Interviewer: An exposed tryptophan on a helix marks this site on an RNA ligase family protein from Mesorhizobium. The binder is an antibody Fv, numbered sequentially along each chain.

Target: MSKRAKVNGGRLEFIPPQIPTPVERLPEDEGWVHEANLDGYRTQLIINNGAVRLYSKNGRDWTTKYWPIALAVDLPCRTAILDGEVIVPGEQGAPDCPALEAAIWNEPSRLVFVAFDILHLDGRDLASLPLLQRKHALWQLIEPGLGKIQYSEHFQGSALAIFRTGGKMGLEGIISKRADSRYRSGPSETWLKAKYFEEADF

Starting design: VH: QVQLQQPGTELVNPGASLKMSCKTSGYTFTNYVMHWVKQTPGQGLEWIGAIIVYSGRTSYSQKFKGKATLTTDTSSSTAYMQLSSLTSEDSAVYYCARLQRRSFKYWGQGTSVTVSS VL: QIVLTQSPSSLAVSVGEKVTLSCKSSQSLFLAYALKNSLAWYQQKSGRSPKLLLHWASTRESGVPDRFTGSGSGTDFTLTISSVKAEDLAVYYCQQSFDNSITFGGGTKLEIK

This is the structural model for those sequences.
Amino acid sequence: MSKRAKVNGGRLEFIPPQIPTPVERLPEDEGWVHEANLDGYRTQLIINNGAVRLYSKNGRDWTTKYWPIALAVDLPCRTAILDGEVIVPGEQGAPDCPALEAAIWNEPSRLVFVAFDILHLDGRDLASLPLLQRKHALWQLIEPGLGKIQYSEHFQGSALAIFRTGGKMGLEGIISKRADSRYRSGPSETWLKAKYFEEADF
Amino acid sequence: QVQLQQPGTELVNPGASLKMSCKTSGYTFTNYVMHWVKQTPGQGLEWIGAIIVYSGRTSYSQKFKGKATLTTDTSSSTAYMQLSSLTSEDSAVYYCARLQRRSFKYWGQGTSVTVSS
Amino acid sequence: QIVLTQSPSSLAVSVGEKVTLSCKSSQSLFLAYALKNSLAWYQQKSGRSPKLLLHWASTRESGVPDRFTGSGSGTDFTLTISSVKAEDLAVYYCQQSFDNSITFGGGTKLEIK
């Protein structure tokens, strides 16, 4: 039996994630930024006065499965809600999803949390801010740049060039996001996902 | 403006310990990781280790474990490196440097350490 | 540990010549969540600290002349100086930060004839 957690004063609640909409072509107009589509498990990391919890996209508590990530959290904040992806880097640095399932069971020390958004910081609701302001706050929070908590870079410029680069490097796809958009749970027209087409579909 | 200030030279005896400083200004000291780099003519640039200022957590290159100890004093915005059991192989220039987006944009001017024979 | 091998170890060129410096990594430096290679280039003049020229393999730092360009990906990287000036006398280093460790190449000393 679950109880509604209090939002005020000491606990932070899981926020259902924003879901990108699949598209065949990424937008080329100037209002968009682009990120790698990481082939891992969507995860929300919540910091509450030293306590760290990690939730799946469905709000299930996976903290014990992700214990090396939880232990590695050492960030200059009292409270935060980070949105990201748990991955296992492959030998070339690209995410390796089959290895992720095995690592969760057998080698959780290989897990990395790659954050691409922040929804709450030290009592402030950031979800209502434009994406680029949220990503800037996130970057400032997690900039040492090394370890198990990593920042997902965003890129401006040609979506086609970024898409071609990602395809050559073996990525699953690219996510384009409206630079001025607010965070909103559920299916979204401000987050668009394009996947690479595989020859095996012949 | 970001500045990292180091003393210019240190002359020390073999077997002694040396604690050198890196005084910072122009940014929020606790928000960044401080790194240390050794430079010798024969071996070039070698990463020594890093300290996460807000927690004091350290990471060292395997070569420098037991040789270097990194600390900070947040009240003075100063990072420190102590070298123990000095030998002539420790004679080098030592830099503090701040990592940003995986590269060292800001460097101290370096402390030239000479271990007398 | 990721090893960076720079070549040549030294060279001498005349002002105005094009120079190409190589940095090879023992493993790929590509970061999927950055869509870029985690490699930086530094210039160090005698008696001074290193100066960052390029990060992400090819992104020029503010104030660095456009005659300096970086290229390459994966394991093979190049710093090109399109028309060398006398002030380019320096040692050039590459550096990786792909994982939790940081390593530098051995350096290339550029001399002006």
């Amino acid at each position: 039996m679950s109880k509604r957690a209090k939002v005020n004063g000491g606990r932070l609640e899981f926020i259902p994630p924003q879901i990108p909409t699949p598209v065949e072509r990424l937008p080329e107009d100037e209002g968009w930024v682009h990120e790698a589509n990481l082939d891992g498990y969507r995860t929300q990391l919540i910091i509450n006065n030293g306590a760290v919890r990690l939730y799946s996209k469905n709000g299930r508590d996976w903290t014990t499965k992700y214990w090396p990530i939880a232990l590695a959290v050492d960030l200059p904040c009292r409270t935060a809600i980070l949105d990201g992806e748990v991955i296992v880097p492959g030998e070339q640095g690209a995410p390796d999803c089959p290895a992720l399932e095995a690592a969760i069971w057998n080698e959780p020390s290989r897990l990395v949390f790659v954050a691409f958004d922040i929804l709450h910081l030290d009592g402030r609701d950031l979800a209502s801010l434009p994406l680029l302001q949220r990503k800037h706050a996130l970057w400032q929070l997690i900039e040492p740049g090394l370890g198990k908590i990593q920042y997902s870079e965003h890129f401006q410029g040609s979506a086609l060039a970024i898409f071609r680069t990602g395809g050559k490097m073996g990525l699953e796809g690219i996510i384009s996001k409206r630079a001025d958009s607010r965070y909103r749970s559920g299916p979204s027209e401000t987050w668009l996902k394009a996947k690479y087409f595989e020859e095996a579909d012949f | 403006q970001v500045q990292l200030q180091q003393p210019g030279t240190e002359l020390v005896n073999p077997g002694a310990s040396l604690k050198m400083s890196c005084k910072t200004s122009g940014y929020t000291f606790t928000n960044y990781v401080m790194h240390w780099v050794k430079q010798t003519p024969g071996q070039g640039l070698e990463w020594i280790g890093a300290i996460i200022v807000y927690s004091g957590r350290t990471s060292y290159s395997q070569k420098f474990k037991g040789k270097a100890t990194l600390t900070t004093d947040t009240s003075s915005s100063t990072a420190y490196m102590q070298l123990s059991s000095l030998t002539s192989e420790d004679s080098a220039v030592y830099y503090c440097a701040r990592l940003q987006r995986r590269s060292f944009k800001y460097w101290g001017q370096g402390t030239s350490v000479t271990v007398s024979s | 540990q990721i090893v960076l091998t720079q070549s040549p170890s030294s060279l001498a060129v005349s002002v105005g010549e094009k120079v190409t410096l190589s940095c090879k990594s023992s493993q790929s430096l590509f970061l999927a969540y950055a869509l870029k290679n985690s490699l930086a280039w530094y210039q160090q003049k005698s008696g001074r600290s290193p100066k960052l020229l390029l990060h992400w393999a090819s992104t020029r730092e503010s104030g660095v002349p456009d005659r300096f360009t970086g290229s390459g990906s994966g394991t093979d990287f190049t710093l090109t100086i399109s028309s060398v000036k006398a002030e380019d006398l320096a040692v050039y280093y590459c550096q990786q930060s792909f994982d939790n460790s940081i390593t530098f190449g051995g350096g290339t000393k550029l001399e002006i004839k």

What kind of evidence do we have?

Designer: Every structure and outcome is computed, and none is measured at the bench. Each variant is compared with the reference, the best design so far.

Interviewer: What does heavy-chain S55F with light-chain A34S do?

Designer: Predicted binding is sharply reduced. Originally, heavy-chain Ser55 hydrogen-bonds to target Asp74, which phenylalanine's side chain cannot do, and light-chain Ala34 touches target Glu153. The variant has no reliable pose to inspect.

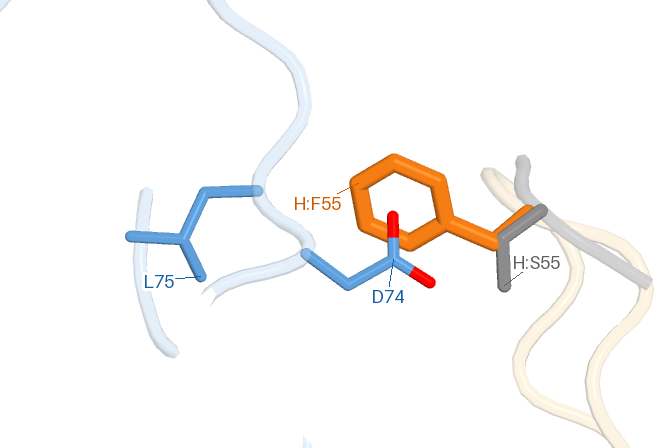
Heavy-chain S55F near target Asp74 and Leu75, overlaid on the earlier pose, with the old side chain gray, the new orange and the target blue. Here and below, any dashes link polar atoms that lie close in one sampled model; the text follows the consensus of the predictions, so the two can differ.

Interviewer: And heavy-chain Y32K/Y54L/Q100E with light-chain A34G?

Designer: The modelled interface deteriorates. The replaced residues touched target Glu143, Leu75, Pro76, Trp139 and Glu153, but the new placement is too uncertain to say which change matters.

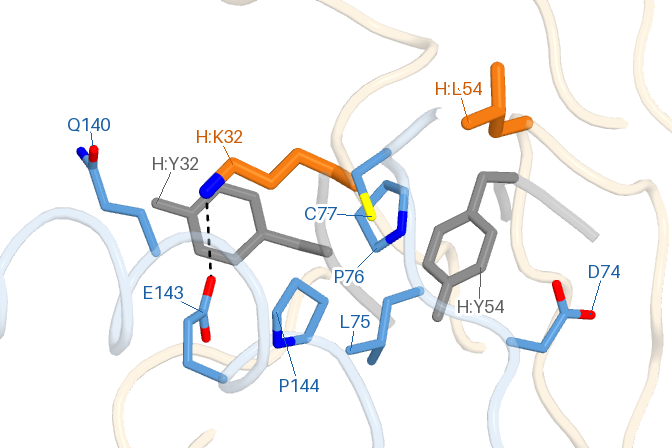
Heavy-chain Y54L and Y32K near target Leu75, Pro76 and Glu143.

Interviewer: What about heavy-chain R57Y/L99Y?

Designer: That pair is predicted to destabilize the complex. Heavy-chain Arg57 lay against target Asp74, so losing its positive charge may hurt, while Leu99 only grazed target Glu143. No dependable pose emerges.

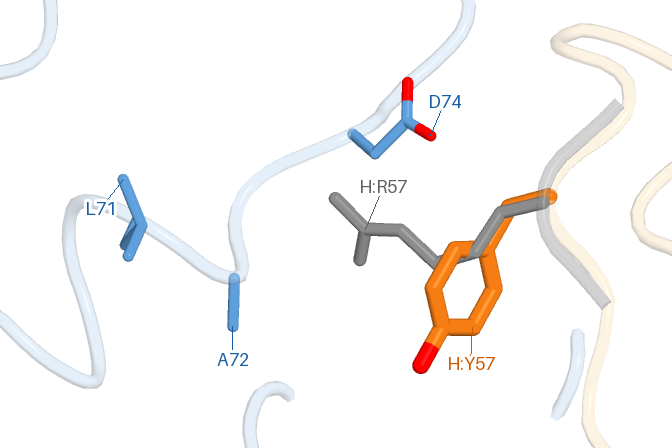
Heavy-chain R57Y, overlaid on the earlier pose, near target Leu71 and Asp74.

Interviewer: How does heavy-chain I52M/R101N fare?

Designer: Predicted binding is greatly improved, making this the reference. Heavy-chain Met52 reaches target Asp74, where isoleucine had no stable contact, and Arg57 gains a hydrogen bond to target Leu71's backbone. Heavy-chain Asn101 gives up arginine's salt bridge to target Glu153 and only brushes Trp139 and Glu143. Flexible methionine may fit better, but the substitutions are not tested separately.

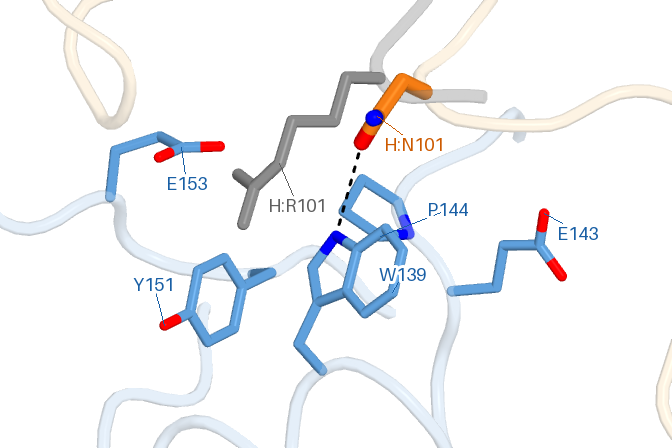
Heavy-chain R101N near target Trp139, Glu143 and Glu153.

Interviewer: What happens with heavy-chain L99K/R102N?

Designer: The modelled interface deteriorates badly. Heavy-chain Arg102's hydrogen bond to target Gln150 disappears, and Lys99 loses leucine's faint touch on target Leu146. Placing a charge near that hydrophobic residue may be costly.

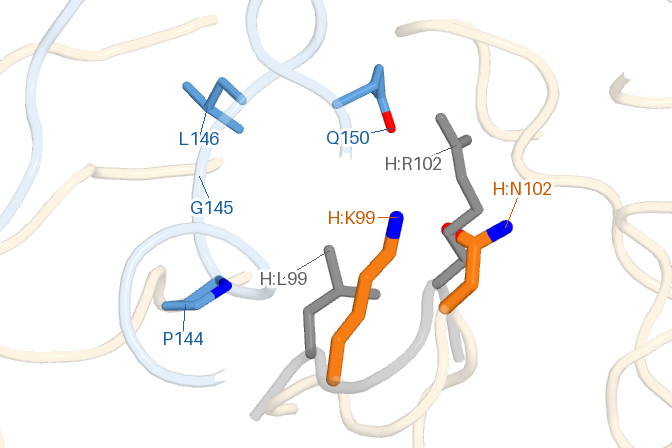
Heavy-chain R102N and L99K near target Leu146 and Gln150.

Interviewer: And heavy-chain Y54F with light-chain S28E/F30L/F98Q?

Designer: Predicted binding is reduced. Heavy-chain Phe54 still rests on target Pro76 and Cys77 but loses tyrosine's hydrogen bond to the Cys77 backbone, a plausible cost. Light-chain Leu30 keeps target Met169, while the other substituted positions remain peripheral.

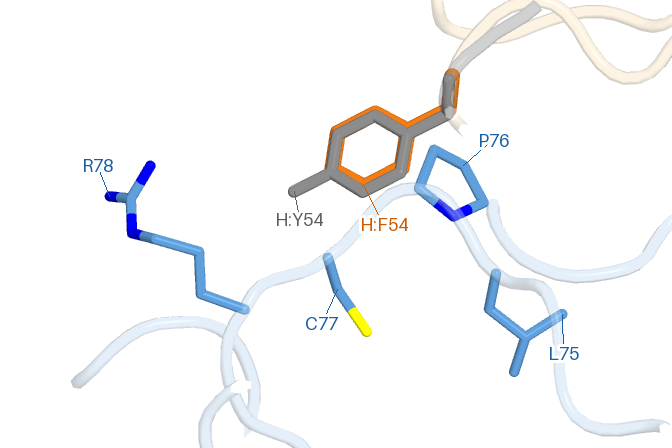
Heavy-chain Y54F beside target Pro76 and Cys77.

Interviewer: What of heavy-chain Q100E with light-chain A32I?

Designer: They are predicted to stabilize the complex, and both carry forward. Light-chain Ile32 trades alanine's contacts with target Ala94 and Pro95 for Leu171, and neighboring Tyr33 gains target Ile87. Heavy-chain Glu100 leaves target Trp139, so fuller hydrophobic packing by the light chain seems the likelier explanation.

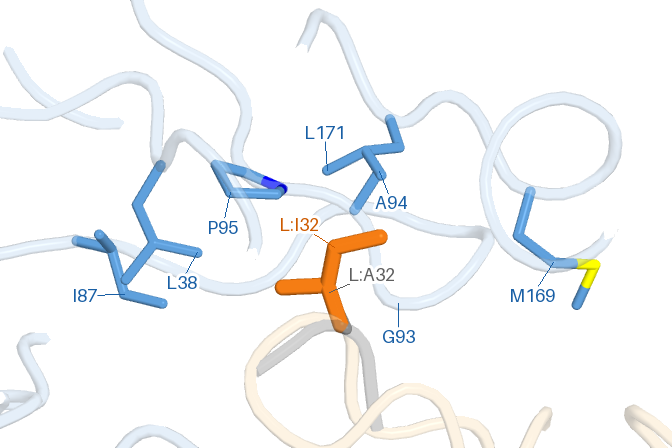
Light-chain A32I among target Ala94, Pro95 and Leu171.

Interviewer: Then heavy-chain S55T with light-chain A34M?

Designer: The modelled interface improves, giving a new reference. Heavy-chain Thr55 keeps the hydrogen bond to target Asp74 and adds packing. Light-chain Met34 extends beyond target Glu153 to Trp139 and Tyr151, aromatic partners that suit its long, sulfur-bearing side chain. Heavy-chain Arg102 shifts from target Gln150 to Leu146, so its hydrogen bond appears dispensable.

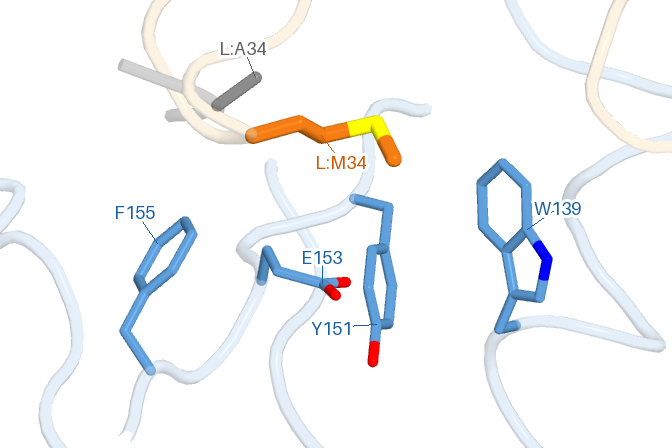
Light-chain A34M beside target Trp139, Tyr151 and Glu153.

Interviewer: How about heavy-chain V33T/Y54R/N101D with light-chain Y33D?

Designer: Predicted binding is severely reduced, with no trustworthy pose. Light-chain Tyr33 occupied a pocket of target Leu38, Ile87, Pro95 and Val114, where burying aspartate is probably expensive. The heavy-chain substitutions also alter residues touching target Pro144, Pro76 and Glu143, so the cause stays open.

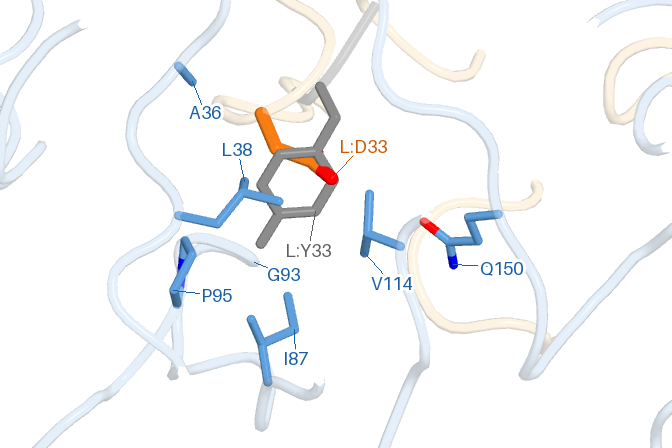
Light-chain Y33D near target Leu38, Ile87, Pro95 and Val114.

Interviewer: And heavy-chain Y54L with light-chain M34I?

Designer: These are predicted to destabilize the complex strongly, leaving its arrangement uncertain. Leucine cannot reproduce heavy-chain Tyr54's hydrogen bond, now to target Arg78's backbone, and branched isoleucine may lack methionine's reach toward target Trp139.

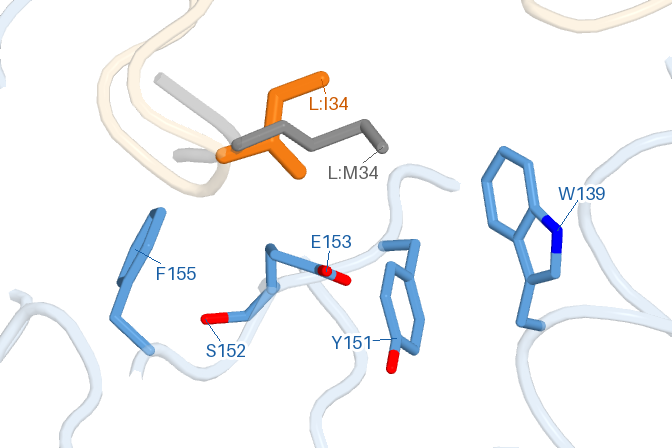
Light-chain M34I near target Trp139, Tyr151 and Glu153.

Interviewer: What does heavy-chain T55V/N101H do?

Designer: The modelled interface deteriorates greatly. Heavy-chain Val55 still touches target Asp74 but has no hydroxyl to bond with it, and Tyr54 loses its hydrogen bond too. Heavy-chain His101 retains the backbone bond to target Glu143, which points tentatively to the missing hydroxyl.

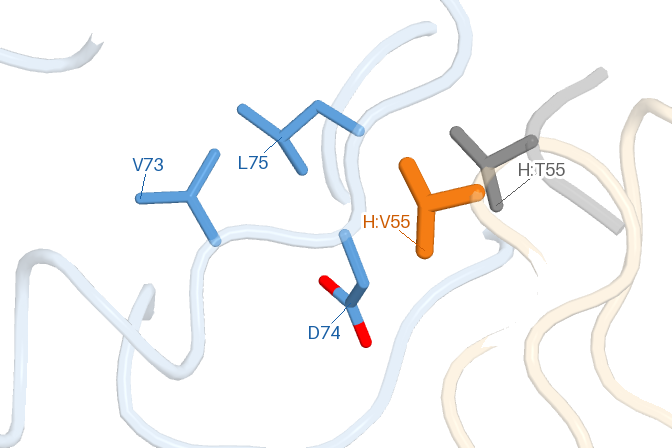
Heavy-chain T55V beside target Asp74.

Interviewer: And heavy-chain T55N with light-chain F30S?

Designer: Predicted binding is much reduced. Heavy-chain Asn55, though polar, loses the hydrogen bond and only skims target Asp74, while light-chain Ser30 loses phenylalanine's packing on target Met169. A new salt bridge from heavy-chain Arg57 to Asp74 apparently cannot compensate.

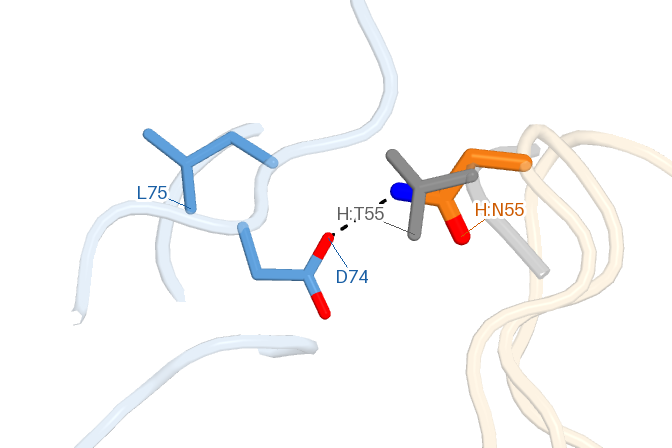
Heavy-chain T55N near target Asp74 and Leu75.

Interviewer: How does light-chain Y33M/L35I fare?

Designer: It is predicted to destabilize the complex. Light-chain Met33 stays in the pocket but loses target Ile87 and the hydrogen bond to Gly93's backbone. Light-chain Ile35 keeps target Phe155 but loses Ile162 and Phe163. Shape seems to matter alongside hydrophobicity.

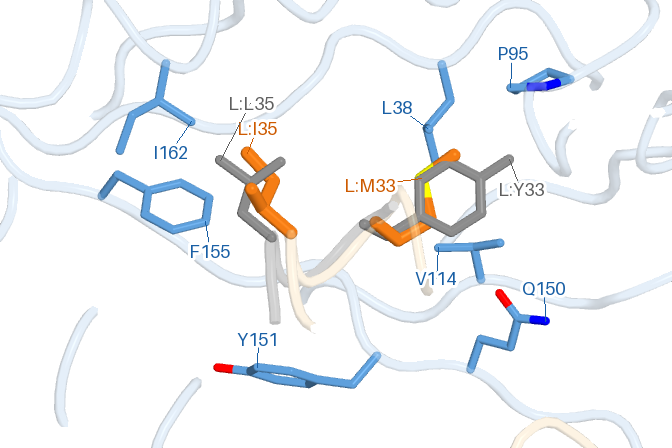
Light-chain Y33M and L35I near target Leu38, Val114, Phe155 and Ile162.

Interviewer: What about heavy-chain Y54F with light-chain Y33D?

Designer: The modelled interface deteriorates sharply, and no credible pose remains. Heavy-chain position 54 loses its hydroxyl, and charge replaces the light chain's pocket-filling ring. Both earlier appeared in unfavorable variants, and neither is isolated here.

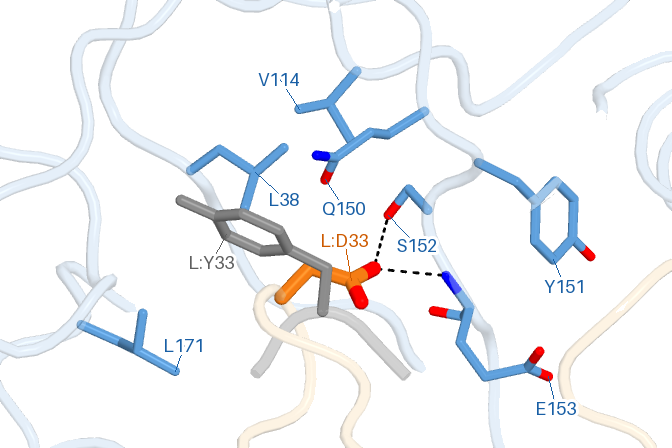
Light-chain Y33D near target Leu38, Val114 and Gln150.

Interviewer: And heavy-chain V33A/R102Y with light-chain Y33W/F98Y?

Designer: Predicted binding is improved, and this becomes the reference. Light-chain Trp33 keeps target Leu38, Ile87 and Val114, lets go of Pro95 and Gly93, and gains Ser152 and a hydrogen bond to Gln150. Heavy-chain Ala33 forms a backbone hydrogen bond with target Pro144, where valine only packed, perhaps because it can approach more closely. Heavy-chain Tyr102 moves from target Leu146 onto Trp139 and Glu143, while light-chain Tyr98 makes only glancing contacts. The credit cannot be divided.

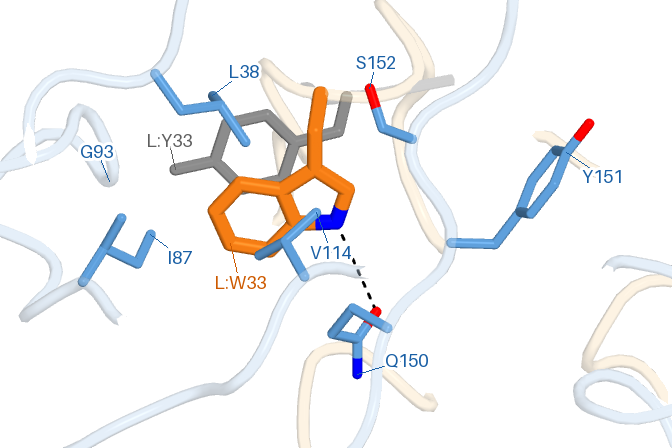
Light-chain Y33W among target Leu38, Ile87, Val114, Gln150 and Ser152.

Interviewer: What happens with heavy-chain T30G and light-chain L31N?

Designer: Predicted binding is reduced. Light-chain Asn31 gains a hydrogen bond to target Gln150, which leucine only grazed, and heavy-chain position 30 still just brushes target Pro76. However, heavy-chain Ala33 loses its backbone bond and light-chain Lys36 its salt bridge to target Glu153, suggesting the loops shift.

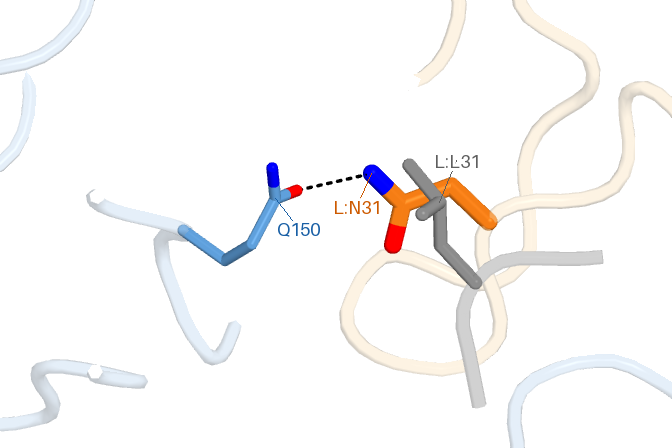
Light-chain L31N beside target Gln150.

Interviewer: Which design is best overall?

Designer: The one carrying heavy-chain V33A/I52M/S55T/Q100E/R101N/R102Y and light-chain A32I/Y33W/A34M/F98Y. Its interface is confidently modelled, and predicted binding is greatly improved over the start.

Final design: VH: QVQLQQPGTELVNPGASLKMSCKTSGYTFTNYAMHWVKQTPGQGLEWIGAIMVYTGRTSYSQKFKGKATLTTDTSSSTAYMQLSSLTSEDSAVYYCARLENYSFKYWGQGTSVTVSS VL: QIVLTQSPSSLAVSVGEKVTLSCKSSQSLFLIWMLKNSLAWYQQKSGRSPKLLLHWASTRESGVPDRFTGSGSGTDFTLTISSVKAEDLAVYYCQQSYDNSITFGGGTKLEIK

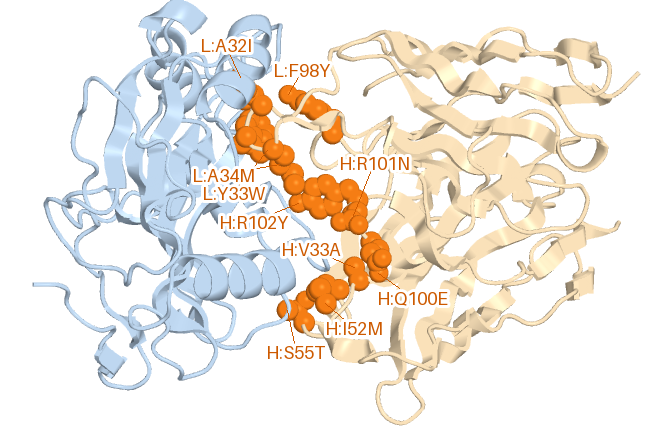
The final complex, target pale blue and binder pale orange, with side chains that differ from the start as orange spheres.

Interviewer: So what does this target want?

Designer: Substitutions come in groups, so each preference is an inference. In the light chain, the predictions favor a large aromatic at 33 for the target's Leu38, Ile87 and Val114 pocket, and methionine at 34 reaching Trp139. Around them, light-chain Phe30, Ile32 and Leu35 cover target Met169, Leu171 and Phe155, and Lys36 pairs with Glu153.

In the heavy chain, they favor Met52, a small hydroxyl side chain at 55 and Arg57 around target Asp74, with Tyr54 against Pro76. Small heavy-chain Ala33 suits the target's Pro144 backbone, and Asn101 and Tyr102 meet Glu143. They disfavor charge in the hydrophobic pocket, losing the hydroxyls at heavy-chain 54 and 55, and swapping light-chain Met34 or Leu35 for isoleucine.